Fitting a nanobody to a hydrophobic sheet on a PD-(D/E)XK nuclease domain protein

This site posed the problem of covering greasy side chains on a beta sheet while accommodating the backbone polar groups and charged residues around them. The target was a PD-(D/E)XK nuclease domain-containing protein from Fastidiosibacteraceae, possibly just one domain of it. All structures and binding effects described here came from computer prediction, not laboratory testing.

Target sequence: MSRNNDTIPEDVTNHGKIDLTIIMRDKVVIIEFKLAKLGDAKSAIQQIKDKNYAEKYLSSNKPVYLIGMSFDPIERNVIDLVSECLDA

Starting nanobody: QVQLQESGGGLVAAGGSLRLSCAASGNLDSLALTGWYRQAPGKERELVASIFFFGLTSYADSVKGRFTISRDNAKNTVYLAMASLKPEDTAVYYCAAQDFNVTVNSANRAGKYKYWGQGTQVTVSS

Numbering runs sequentially along each chain, without an antibody scheme. Every mutation was in the binder, and each trial was compared with the working design, the best one up to that point.

Trial 1 put tyrosine in place of Phe54 in CDR2 and isoleucine in place of Thr103 in CDR3. The variant was predicted to bind less strongly and was dropped. Phe54 had nestled among target Leu20, Ile22, Ile31, Phe33 and Met69, whereas tyrosine kept only the first two. Position 103 met target Val82 either way, so the likelier culprit was a hydroxyl entering an oily patch.

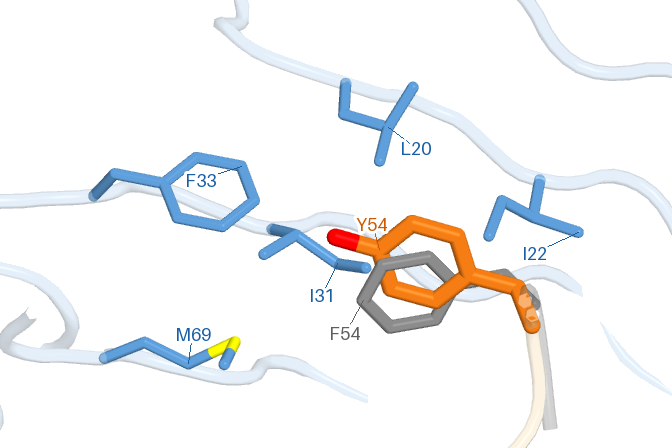
Tyrosine in place of Phe54 near target Leu20, Ile22, Ile31, Phe33 and Met69, with the old side chain gray, the new one orange and target residues blue. In every panel, a dashed line is a polar contact in that particular model; the description keeps to bonds found in a majority of the models.

Trial 2 changed CDR2, with tyrosine in place of Phe53, phenylalanine in place of Leu56 and asparagine in place of Ser58. Computationally, it bound unfavorably compared with the working design, which stayed. Phe53 had rested on target Ile22, Met24 and Val29, Leu56 had grazed Met69 and Val78, and Ser58 had hydrogen-bonded to Asn77. No reliable pose emerged, so another poorly placed hydroxyl was only a guess.

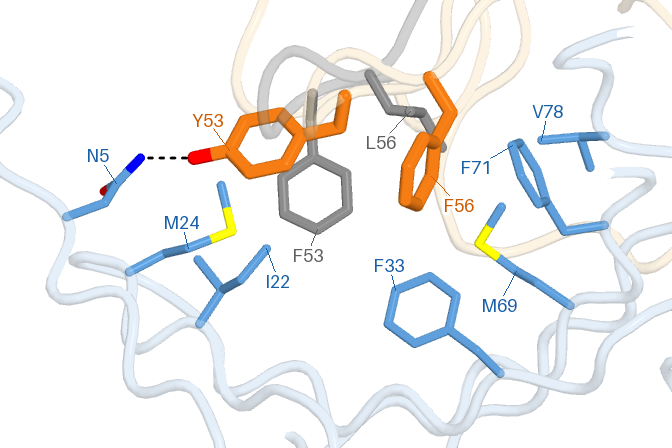
Tyrosine in place of Phe53 and phenylalanine in place of Leu56, with target Ile22, Met24, Met69 and Val78.

In trial 3, the binder with aspartate in place of Asn27 and isoleucine in place of Val104 roughly matched the working design in predicted binding and was not kept. Asp27, in CDR1, only brushed target Arg25, and Ile104 reproduced valine's side-chain contact and backbone hydrogen bond with target Leu81.

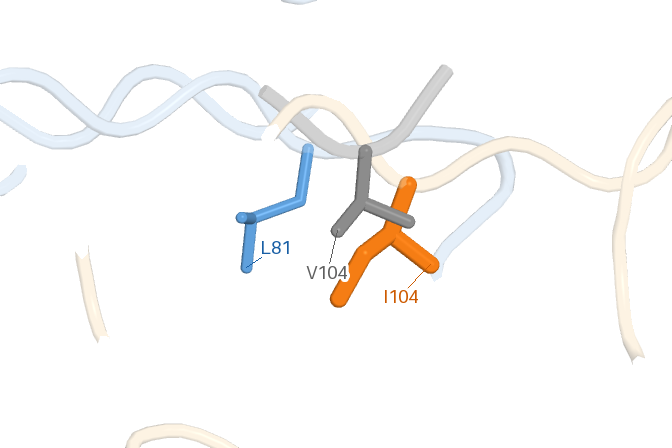
Isoleucine in place of Val104, beside target Leu81.

Trial 4 combined asparagine in place of Ser58 with tyrosine in place of Val104. The modelled complex was likely tighter, and both mutations entered the working design. Asn58 gave up the hydrogen bond to target Asn77. Tyr104 kept the backbone bond to target Leu81 while its ring lay against Val78, and binder Val102 gained a backbone bond to target Ser83. Better strand pairing may have helped, though neither mutation was tested alone.

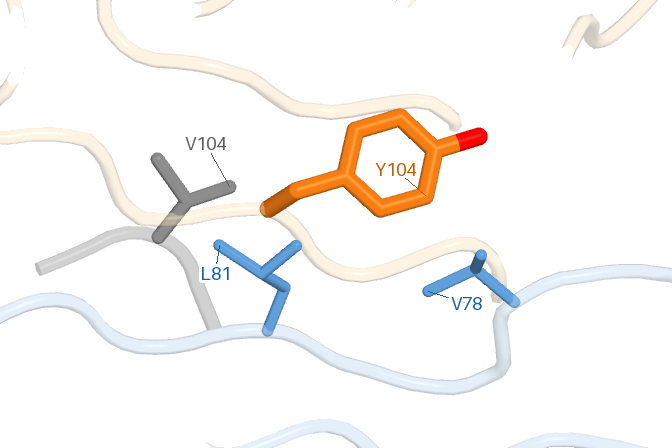
Tyrosine in place of Val104, with target Val78 and Leu81.

Trial 5 used threonine in place of Asp29 and glycine in place of Asn105. For predicted binding the pair was detrimental, and it was discarded. Thr29 preserved aspartate's contacts with target Met24 and Lys27, and position 105 remained marginal. However, binder Tyr104 and Ser106 lost hydrogen bonds to the target backbone, suggesting a loosened CDR3.

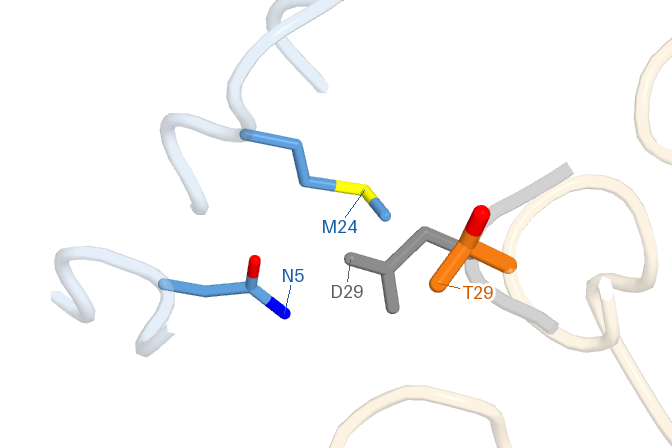
Threonine in place of Asp29, with target Asn5 and Met24.

With threonine in place of Ser30 and phenylalanine in place of Leu56 in trial 6, computed recognition of the target about equalled that of the working design, which stood. Position 30 lost a faint contact with target Lys27. Phe56 still touched target Val78 and traded Phe71 for Met69, apparently an even exchange of hydrophobic partners.

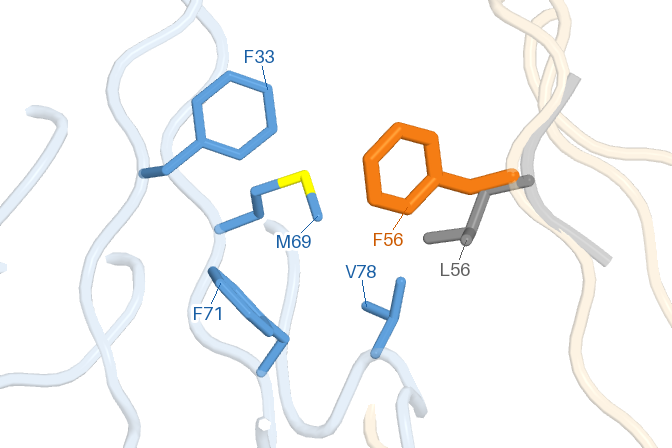
Phenylalanine in place of Leu56, among target Phe33, Met69, Phe71 and Val78.

Trial 7 brought isoleucine in place of Leu56, aspartate in place of Phe100 and glutamate in place of Asn105. This variant was predicted to bind far less strongly, gave no trustworthy pose and was dropped. Phe100, in CDR3, had covered target Met24, Lys27, Val29 and Tyr65. Replacing that ring with a small carboxylate was plausibly costly, although the other mutations could have contributed.

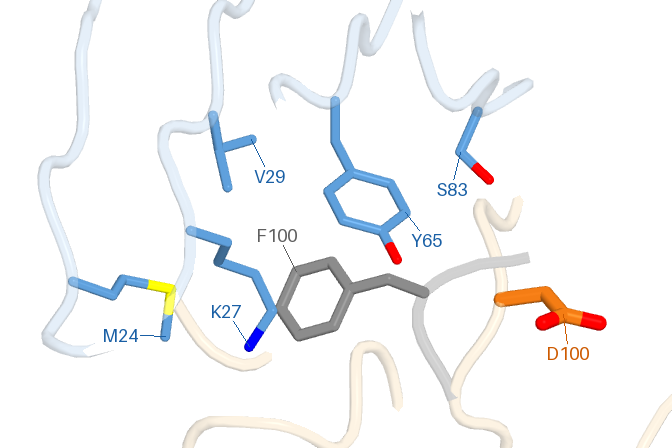
Aspartate in place of Phe100, laid onto the earlier design's pose, with target Met24, Lys27, Val29 and Tyr65.

Trial 8 had isoleucine in place of Phe52, valine in place of Phe53 and tyrosine in place of Phe100. Computationally, it compared unfavorably with the working design and was set aside. Ile52 reached additional target residues, Met69 and Val78, and Tyr100 retained most of its predecessor's neighbors. Val53, though, merely skimmed target Met24, where phenylalanine had also spanned Ile22, Val29 and Ile67. That lost coverage seemed the likeliest cause.

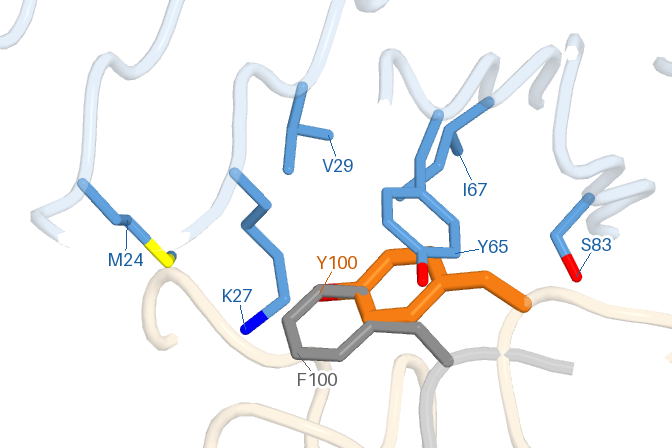
Tyrosine in place of Phe100, with target Lys27, Val29, Tyr65 and Ile67.

In trial 9, the binder with leucine in place of Phe52 and aspartate in place of Leu56 was predicted to underperform the working design and went no further. The pose shifted, position 52 moved from target Leu81 to Met69, and Asp56 largely withdrew from target Phe71 and Val78. A charge probably suited those nonpolar neighbors poorly.

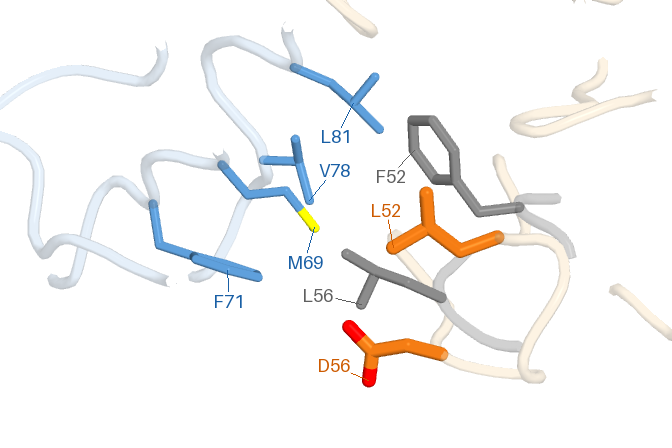
Leucine in place of Phe52 and aspartate in place of Leu56, with target Met69, Phe71, Val78 and Leu81.

Trial 10 put tyrosine in place of Asn27, glutamine in place of Val102 and lysine in place of Tyr104. The modelled complex was likely looser, so none was kept. Tyr27 found no stable partner. The binder shifted, Gln102 lost the hydrogen bonds to target Ser83, and Lys104 let go of Val78 and Leu81. These long polar side chains may have unsettled the strand pairing.

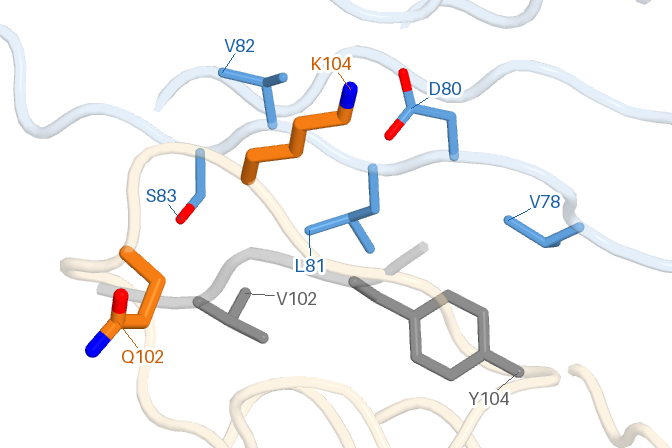
Glutamine in place of Val102 and lysine in place of Tyr104, with target Val78, Leu81 and Ser83.

Trial 11 tried glycine in place of Asn27, aspartate in place of Ser30 and alanine in place of Leu56. The set was about neutral for predicted binding and was not adopted. Gly27 made no lasting contact. Asp30 formed a salt bridge with target Lys27 but sat near the like-charged Asp26, perhaps cancelling the benefit. Ala56 surrendered most of leucine's contacts, suggesting that bulk there was dispensable.

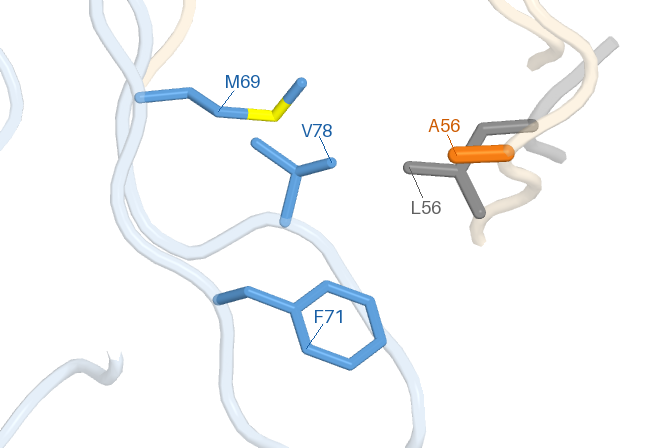
Alanine in place of Leu56, with target Met69, Phe71 and Val78.

Trial 12 changed CDR3, with methionine in place of Gln98, glutamate in place of Thr103 and isoleucine in place of Ala107. Computed recognition of the target improved, and all three were carried forward. Positions 98 and 107 had lacked stable contacts. Now Met98 leaned on target Leu81, while Ile107 covered Val78 and Ile79 and formed a backbone hydrogen bond with Ile79. Glu103 stayed peripheral, so the added hydrophobic cover probably mattered more.

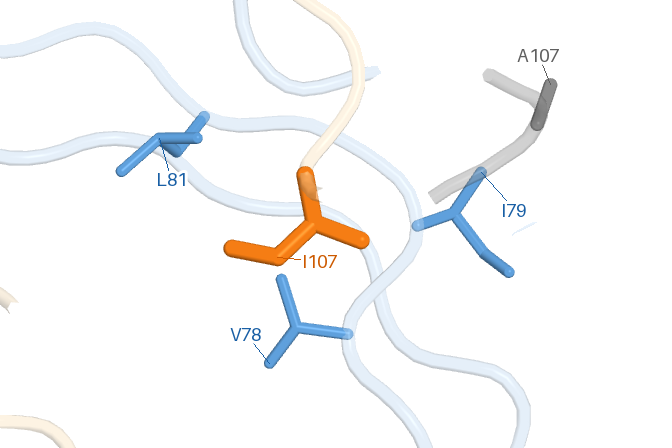
Isoleucine in place of Ala107, with the old binder laid onto the new pose beside target Val78, Ile79 and Leu81.

Trial 13 introduced tryptophan in place of Asn27, glutamate in place of Val102 and tryptophan in place of Tyr104. The variant was predicted to bind far less strongly and was dropped. Trp27 settled against target Arg25, but Glu102 lost the backbone bond to Ser83. In the working design, Tyr104 had come to rest on target Ala41, Lys42, Asp80 and Val82, hydrogen-bonding to Asp80. Tryptophan, bulkier and without the hydroxyl, met only Leu81. Binder Ile107 also lost target Ile79, suggesting wider disruption of the loop.

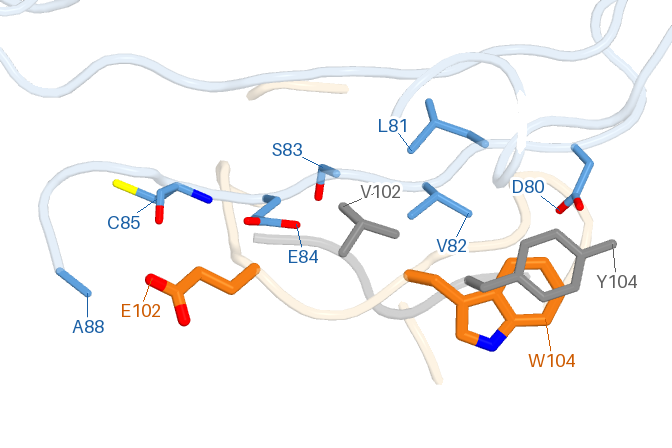
Tryptophan in place of Tyr104 and glutamate in place of Val102, along target Asp80, Leu81, Val82 and Ser83.

Trial 14 had histidine in place of Phe53, leucine in place of Phe54 and valine in place of Ile107. Computationally, it bound very unfavorably compared with the working design, which remained. Without a dependable pose, the cause was uncertain. The two phenylalanines had covered the target patch around Ile22 and Ile31, which a polar ring and a smaller leucine presumably filled poorly, and valine offered less cover for target Val78 and Ile79.

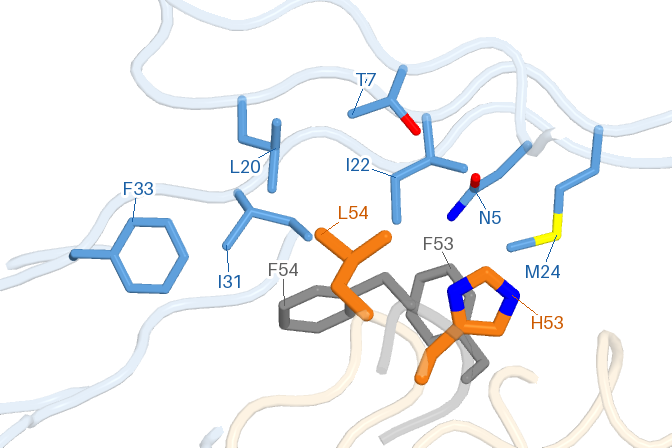
Leucine in place of Phe54 and histidine in place of Phe53, with target Leu20, Ile22, Met24, Ile31 and Phe33.

In trial 15, the binder with isoleucine in place of Phe53 and aspartate in place of Asn58 was predicted to underperform the working design by a wide margin and was discarded. Ile53 kept target Met24 but lost Ile22, Val29 and Ile31, suggesting that hydrophobicity could not replace the ring's reach. Asp58 also lost a hydrogen bond that asparagine had by then formed with the backbone of target Val78.

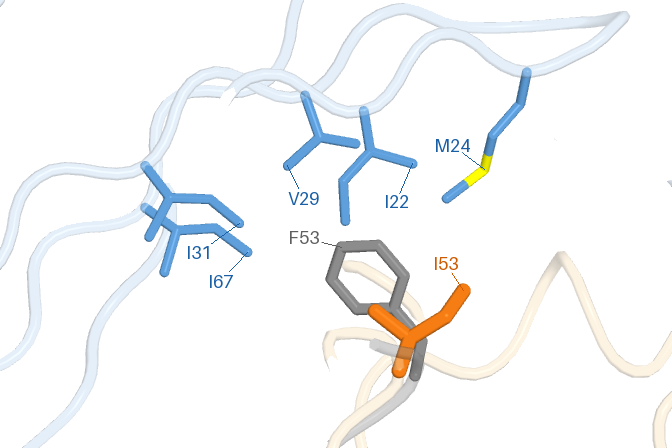
Isoleucine in place of Phe53, with target Ile22, Met24, Val29 and Ile31.

Trial 16 paired leucine in place of Ala32 with glycine in place of Asn105. The modelled complex was likely tighter, and both were kept. Leu32, in CDR1, reached target Ile67, where alanine had made no stable contact. Gly105 retained the backbone bond to target Leu81 that asparagine had by then formed. Since glycine had also appeared in the trial 5 variant, which was predicted to be weaker, leucine was the more plausible contributor, though that was not isolated.

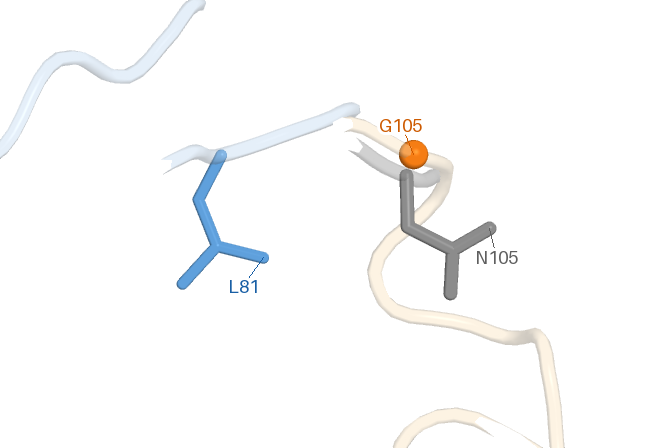
Glycine in place of Asn105, beside target Leu81.

That design was the best overall, with a confidently modelled interface and much better predicted binding than the start. It carried Leu32, Asn58, Met98, Glu103, Tyr104, Gly105 and Ile107.

Final nanobody: QVQLQESGGGLVAAGGSLRLSCAASGNLDSLLLTGWYRQAPGKERELVASIFFFGLTNYADSVKGRFTISRDNAKNTVYLAMASLKPEDTAVYYCAAMDFNVEYGSINRAGKYKYWGQGTQVTVSS

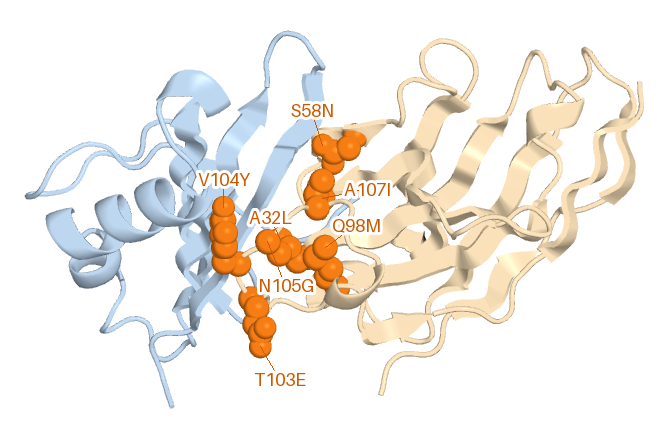
The whole final complex, with the target pale blue, the binder pale orange and side chains differing from the start as orange spheres.

The predictions favored broad, nonpolar rings on this sheet: binder Phe53 and Phe54 over the target patch around Ile22, Phe100 near target Val29 and Tyr65, and Phe52 against Met69, Val78 and Leu81. They also favored a CDR3 hydrogen-bonded along the target backbone from Ile79 to Ser83, with valine at 102, tyrosine at 104 and isoleucine at 107, plus leucine at 32 to reach target Ile67. Binder positions 27 and 30 looked tolerant, as did 56 among nonpolar residues. With the caveat that mutations always came in groups, the predictions argued against smaller or more polar replacements at 53 and 54, charge at 56, 100, 102 or 104, and anything that loosened the strand pairing.